The target is an S24 family peptidase from Gammaproteobacteria. Its site is a patch of strands and neighboring loops, with a small contribution from a helix, and the binder is a nanobody. All structures and binding effects described here are computed predictions, not experimental measurements.

Target sequence: MPILSYVQAGQWREMCEQATAFDGSLEYVAAGVSVGSCAFGLWVRGNSMEPDFKEGDLLIVDPDEAPKAGDFVIAKNGSEEATFKKYRSRGEYDDGRPRFELVPLNDDHETLSTDQTHIAIIGVVVEHRRILKRG

Starting nanobody: QVQLVESGGGLVRPGGSLRLSCAASGSISGFYSMGWYRQAPGKQRELVARINVFGKTNYADSVKGRFTISRDNAKNAVYLQMNSLKPEDTAVYYCNAIDAYDIDLIYWGQGTQVTVSS

Co-folded model of the target and the binder:
């Protein structure tokens, strides 16, 4: 599966659904678990998910996985770039739409809520790898 | 684009049964929720049954015990088993789905007629 930038991840659902490729060559990685055909890799960036996730860790993300309470997700909240956060369920609205929050593990960062902003889930993190040594 | 295609409607006598089916095409994405609404002439569209991705169901009081909703995630399909049908169940039945990723994306089918009469 391709390793994407955060901008590419923000476009990925549409690109994969349309079978459209990004320009240039992509780095590729194998998943350690079974994943859907639109799965992708993403390097952790920044510190919003510390201490559990550190910059330079690898995430394997599956767009076909439905988020559950406590899952980690890649989402888009009006920016062209995706973001990596914890999914916190708050039940459902009266019309059956899911109500949830995007929660940073680092409490110096803000929680986003579906009550306050539009949020689209890109995929669920199904594998986390920490790279300790590269030869 | 996502398209929802209903089938299984028709004419049935009171006390009879029908099974509605709805299948999604044009997307490889999943849905958070799939379900059925209905609209009789001169009335507002109303929820009949809804099932979310985790299997949690919601039924209108008027259909509890008679209708059963189920879904097949692999086929992106939802089914409504309608037993003990009454003339009051006569309506156009619409398939509905809520996108798993963008909760403001709500999809509707064209509808299938269900008529319960002697």
């Amino acid at each position: 599966m391709p390793i994407l930038s955060y901008v590419q991840a923000g476009q990925w659902r549409e690109m994969c659904e349309q079978a459209t490729a990004f320009d240039g060559s992509l780095e590729y990685v194998a998943a350690g678990v079974s994943v859907g055909s639109c799965a992708f890799g993403l390097w952790v960036r920044g510190n919003s998910m510390e201490p559990d996730f550190k910059e330079g860790d690898l995430l394997i993300v599956d767009p076909d996985e439905a988020p559950k309470a406590g899952d980690f997700v890649i989402a888009k909240n009006g920016s062209e770039e995706a973001t990596f956060k914890k999914y916190r369920s708050r039940g459902e609205y009266d019309d059956g739409r899911p109500r949830f929050e995007l929660v940073p593990l680092n409490d110096d960062h803000e929680t986003l809520s579906t009550d306050q902003t539009h949020i689209a889930i890109i995929g669920v993190v199904v594998e986390h790898r920490r790279i300790l040594k590269r030869g | 684009q996502v398209q929802l295609v209903e089938s299984g409607g028709g004419l049935v006598r009171p006390g009879g049964s029908l099974r509605l089916s709805c299948a999604a095409s044009g997307s490889i994405s999943g849905f958070y929720s799939m379900g059925w609404y209905r609209q009789a002439p001169g009335k507002q569209r109303e929820l009949v049954a809804r099932i979310n991705v985790f299997g949690k169901t919601n039924y209108a009081d008027s259909v509890k015990g008679r209708f059963t909703i189920s879904r097949d995630n692999a086929k992106n399909a939802v089914y409504l088993q309608m037993n003990s049908l009454k003339p009051e169940d006569t309506a156009v039945y619409y398939c509905n789905a809520i996108d798993a990723y963008d909760i403001d994306l709500i999809y509707w089918g064209q509808g299938t007629q269900v008529t319960v009469s002697s």

Residues are numbered sequentially along each chain, not by an antibody scheme. Initially, the nanobody's CDR1 and CDR2 meet the target mainly around Glu92 to Pro98, while CDR3 reaches target Arg97, His118 and Ile121. Each mutant is built from and compared with the current lead, which at first is the starting nanobody.

What happens with Y32F+D99L+D102T, spanning CDR1 and CDR3? The predicted effect is negative. In the lead, binder Tyr32 hydrogen-bonds to target Glu92 and binder Asp102 to target His118, while binder Asp99 has no steady partner. Phenylalanine lacks tyrosine's hydroxyl, which may matter, but the mutant cannot be placed reliably on the target and no single substitution can be blamed.

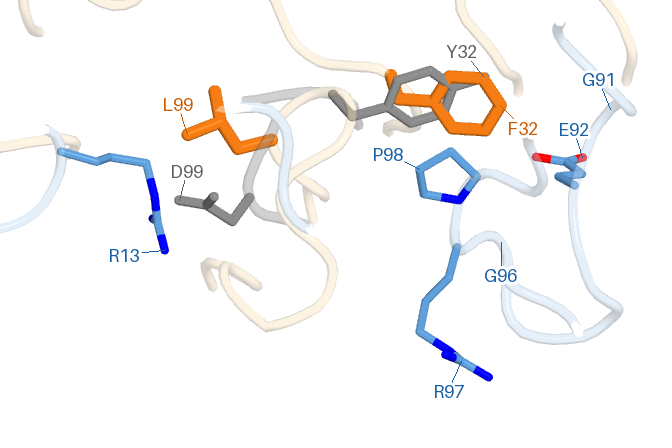
Y32F and D99L near target Arg13, Glu92 and Pro98, with old side chains gray, new ones orange and target residues blue. Throughout, dashed lines are the polar contacts of just the one model drawn; the text follows the consensus of the predictions, so the two can differ.

How does Y32D+Y101P, in the same two loops, fare? It is expected to reduce affinity, and its binding position is uncertain. Binder Tyr101 forms a backbone-to-backbone hydrogen bond with target Ile121, which proline, lacking an amide hydrogen, could disrupt. Aspartate at binder position 32 would also bring a negative charge near target Glu92.

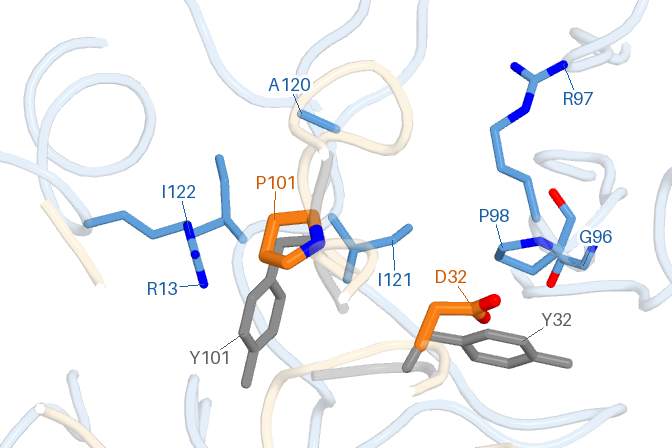
Y101P and Y32D, overlaid on the lead's pose, near target Arg13, Pro98 and Ile121.

What about Y32L+R50N, in CDR1 and CDR2? This pair has a negative predicted effect. Binder Tyr32 rests against target Glu92 and Pro98, and binder Arg50 hydrogen-bonds to the backbone of target Asp94 and Asp95. The shorter replacements may not reach these partners, though no dependable complex emerges to show it.

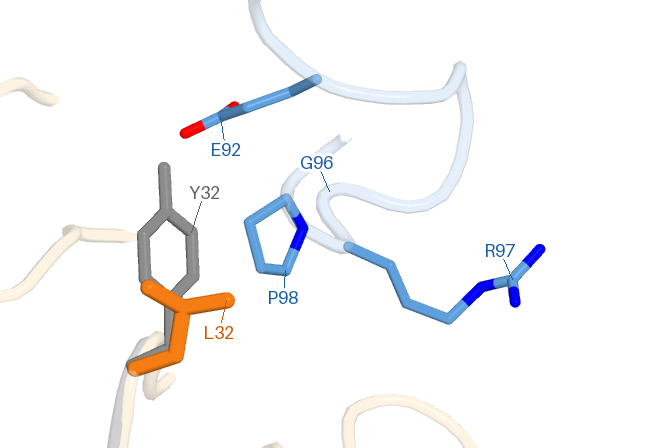
Y32L, overlaid on the lead's pose, beside target Glu92 and Pro98.

What does R50Q+V53F do within CDR2? It is expected to reduce affinity and leaves the binding geometry unresolved. Binder Val53 only grazes target Ala66, and phenylalanine adds bulk there. Glutamine lacks the charge and reach that binder Arg50 offers the target's acidic Asp94–Asp95 loop. Either change could contribute.

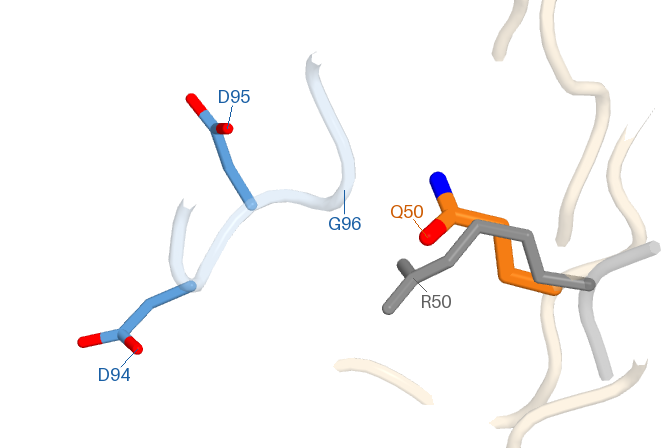
R50Q beside target Asp94, Asp95 and Gly96.

And R50V on its own? The predicted effect is negative, again without a reliable placement. Valine's side chain cannot donate hydrogen bonds to the backbone of target Asp94 and Asp95, and may fall short of Gly96. Because this substitution stands alone, it suggests that binder Arg50 helps anchor the complex.

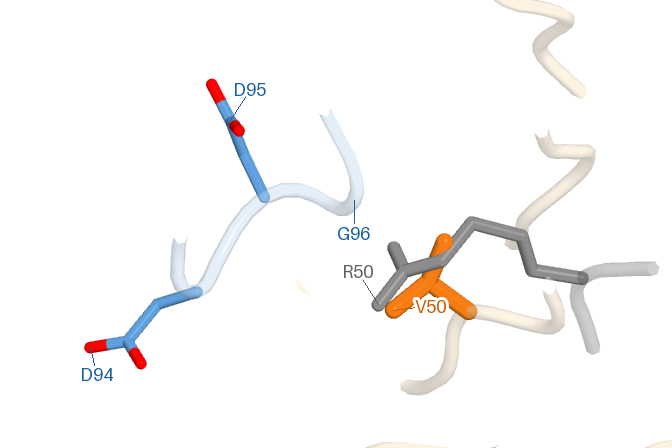
R50V facing target Asp94, Asp95 and Gly96.

What follows from I103Y in CDR3? It is expected to enhance affinity greatly, and this mutant becomes the current lead. Binder Ile103 lay against target Arg97, Pro98 and Thr114, whereas tyrosine meets Pro98 and Phe100. An aromatic ring plausibly fits these two nonpolar rings better. Elsewhere, binder Phe54 gains contact with target Ala66. The predicted gain comes despite reduced contact with target Glu92 and a lost hydrogen bond to the target's Asp64 backbone.

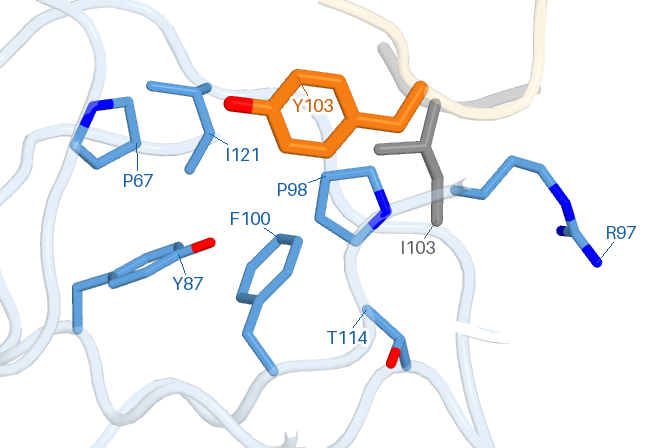
I103Y among target Arg97, Pro98, Phe100 and Thr114.

How does I106D, further along CDR3, compare? The predicted effect is strongly negative. Binder Ile106 touched target Arg97, and aspartate keeps that contact while adding a salt bridge. Binder Tyr101 also gains a hydrogen bond to target Asp64. These contacts do not explain the result, although the cost of stripping water from a carboxylate, or repulsion from target Asp95, might.

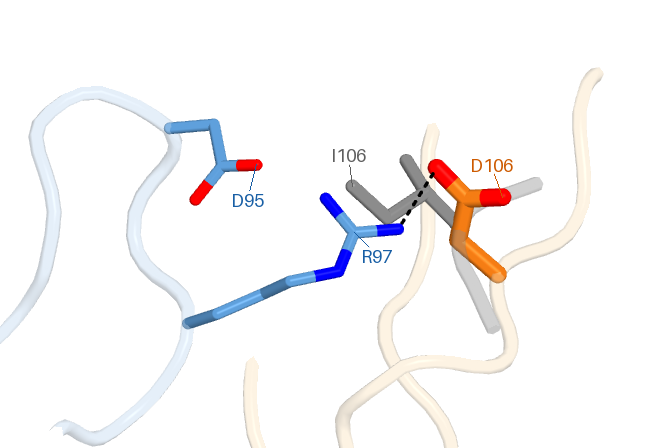
I106D beside target Asp95 and Arg97.

What comes of G30S+Y101L+D104H, across CDR1 and CDR3? Together they are expected to enhance affinity, and all are carried forward. Binder position 30 has no steady contact before or after. Binder Leu101 loses tyrosine's hydrogen bond to target Pro63, but keeps the backbone bond to Ile121 and now nestles against that residue. Binder His104 trades a salt bridge with target Arg97 for a hydrogen bond and still engages His118. Binder Tyr32, Asn52 and Lys56 gain interactions with target Glu92, while binder Ile28 leaves target Glu17. The credit cannot be divided among the substitutions.

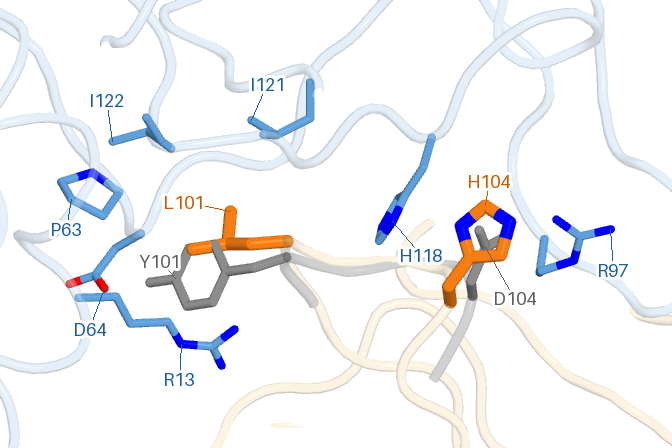
Y101L and D104H with target Pro63, Arg97, His118 and Ile121.

What is the effect of Y103P in CDR3? Proline is expected to reduce affinity. In the current lead, binder Tyr103 touches target Arg97, Pro98, Phe100 and Ile121, and proline retains all but Ile121. Contacts with target Ala66 and Arg13 are also lost elsewhere, as is the salt bridge from binder Lys56 to target Glu92. The smaller ring probably fills the space less well.

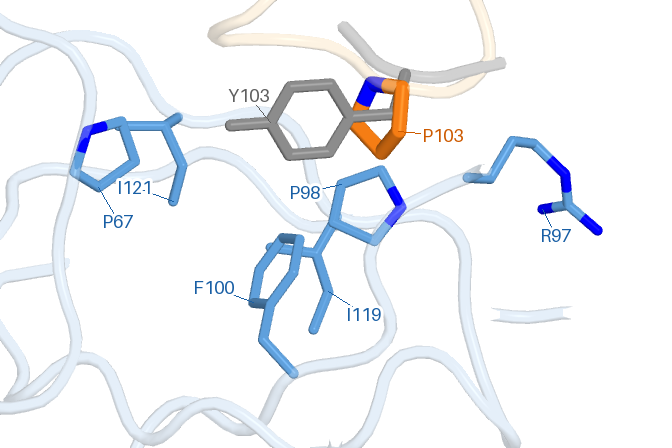
Y103P among target Pro98, Phe100 and Ile121.

And Y103Q at the same position? Here the predicted effect is large and negative. Glutamine also loses target Ile121, though it adds a hydrogen bond to the backbone of Ile119, and binder Leu101 shifts from target Arg13 to Pro63. With isoleucine, proline and glutamine all behind tyrosine, this position appears to prefer a broad aromatic surface.

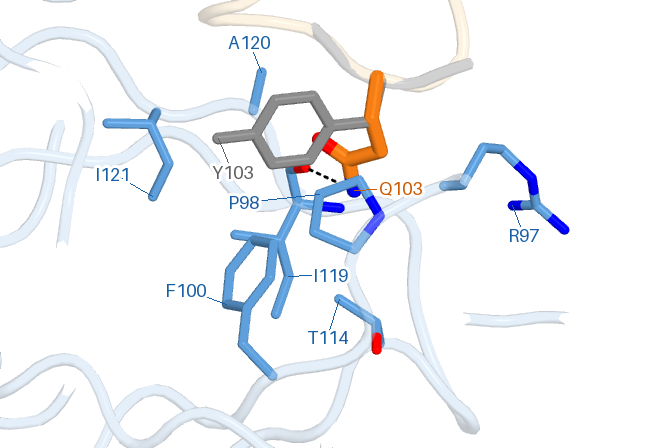
Y103Q near target Phe100, Ile119 and Ile121.

How does Y32V+F54L, in CDR1 and CDR2, turn out? It is expected to reduce affinity sharply, and no trustworthy arrangement is found. In the lead, binder Tyr32 engages target Glu92 and Pro98, while binder Phe54 covers target Ala66 and Lys68. Smaller aliphatic side chains may leave gaps at either spot.

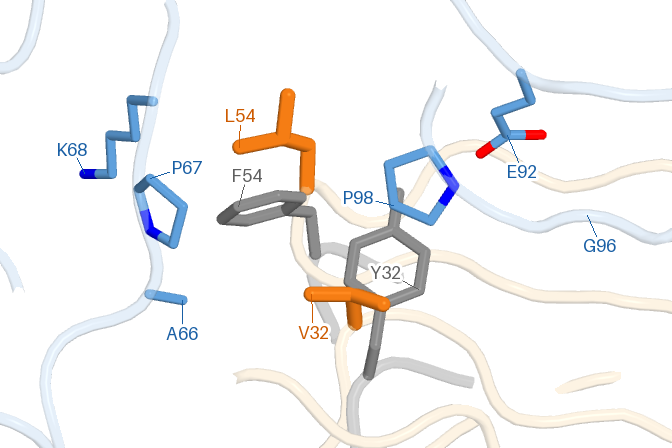
Y32V and F54L with target Ala66, Lys68, Glu92 and Pro98.

What about Y32T+R50K in those same loops? A strongly negative effect is predicted, with the nanobody's placement uncertain. Threonine keeps a hydroxyl but may not reach target Glu92. Lysine keeps the charge but lacks arginine's branched array of donors for the target's Asp94–Asp95 backbone. Their separate effects are unknown.

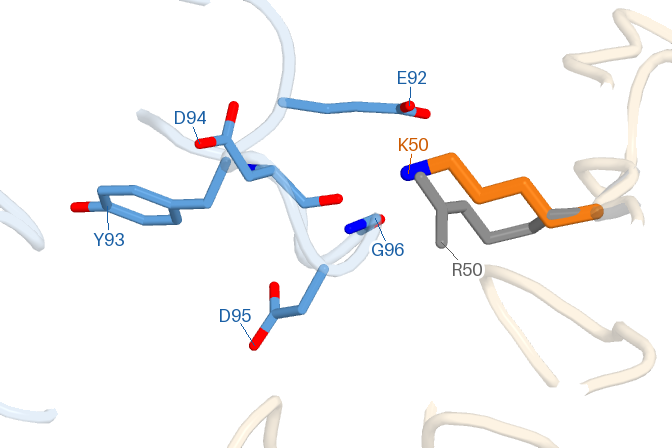
R50K, overlaid on the lead's pose, near target Asp94, Asp95 and Gly96.

Where does R50I+D99T, in CDR2 and CDR3, leave the design? It is expected to reduce affinity substantially. Binder Ile50 only brushes target Asp95 and Gly96, without arginine's hydrogen bonds, and Thr99 loses the salt bridge that binder Asp99 now makes with target Arg13. The nanobody shifts, so that target Ile121 pairs with the backbone of binder Asp102 instead of Leu101. Losing both polar attachments may let it slip.

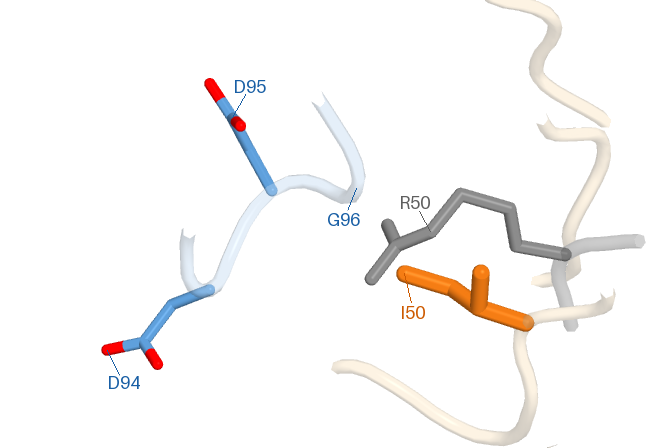
R50I beside target Asp94, Asp95 and Gly96.

What does A100L+I106W do in CDR3? The predicted effect is positive, making this mutant the current lead. Binder Ala100 had no steady partner, but leucine reaches target Asp64 and Ala66. Binder Ile106 only skimmed target Arg97, whereas tryptophan lies against both Asp95 and Arg97, and its broad ring is chemically suited to arginine's flat, charged end. Binder Leu101 leaves target Arg13 and gains Pro63, Pro67 and Ile122, while binder Ile98 loses its contacts. Added surface coverage from either substitution may explain the result.

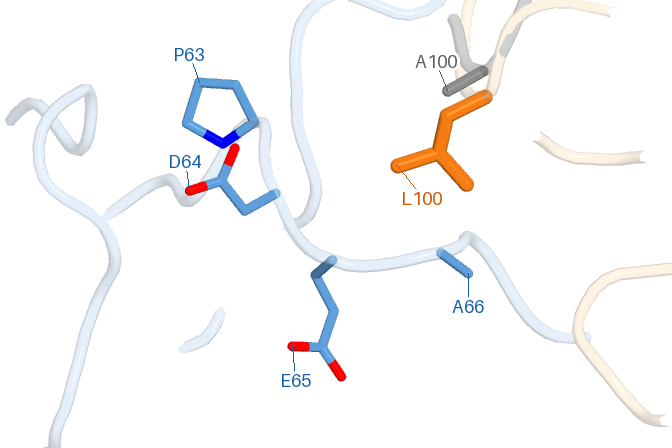
A100L beside target Pro63, Asp64 and Ala66.

What happens when L101Y+W106I restores two original CDR3 residues? This is expected to reduce affinity greatly. Binder Tyr101 keeps the backbone bond to target Ile121 and regains Arg13, but gives up leucine's nonpolar contacts with Pro67, Ile121 and Ile122. Binder Ile106 loses target Asp95, and binder Leu100 loses target Asp64. The result supports Leu101 and Trp106 as a pair without separating them.

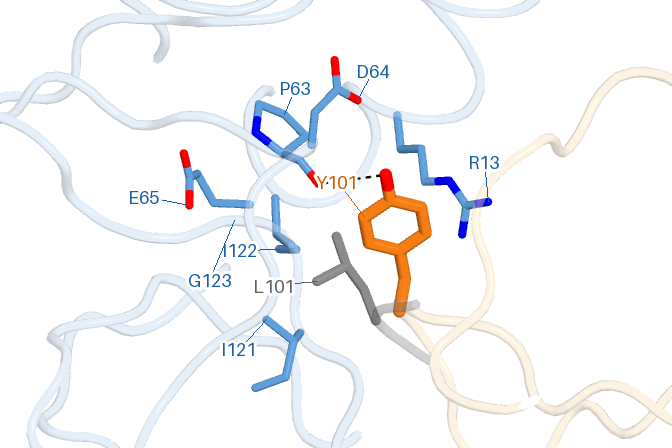
L101Y among target Arg13, Pro63, Ile121 and Ile122.

The best design overall carries G30S+A100L+Y101L+I103Y+D104H+I106W. It is predicted to bind far better than the starting nanobody, with a confidently modelled interface.

Final sequence: QVQLVESGGGLVRPGGSLRLSCAASGSISSFYSMGWYRQAPGKQRELVARINVFGKTNYADSVKGRFTISRDNAKNAVYLQMNSLKPEDTAVYYCNAIDLLDYHLWYWGQGTQVTVSS

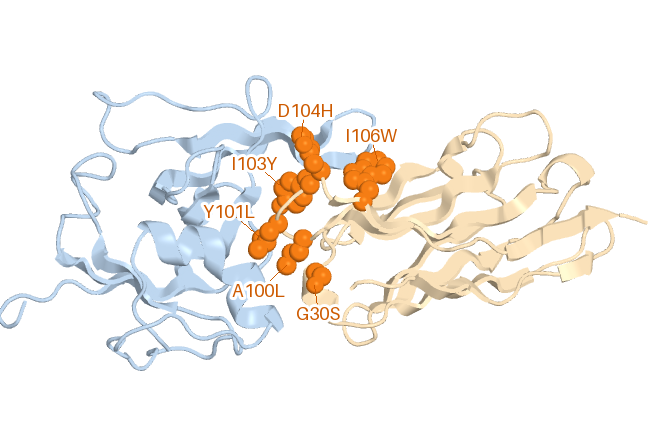
The whole final complex, with the target pale blue, the binder pale orange and side chains that differ from the start as orange spheres.

For this target, the predictions favor polar anchors combined with a closely fitting CDR3. Binder Arg50 holds the target's Asp94–Gly96 loop, binder Tyr32, Asn52 and Lys56 surround target Glu92, and binder Asp99 pairs with target Arg13. The clearest predicted gain is an aromatic tyrosine at binder position 103, against target Pro98 and Phe100. Leucines at binder positions 100 and 101, histidine at 104 and tryptophan at 106 are favored in combination, with position 101 keeping its backbone bond to target Ile121.

The predictions argue against replacing binder Arg50, shrinking Tyr103 or placing aspartate at position 106, even though it offers a salt bridge. They also favor keeping binder Tyr32 and Phe54, although neither is changed alone.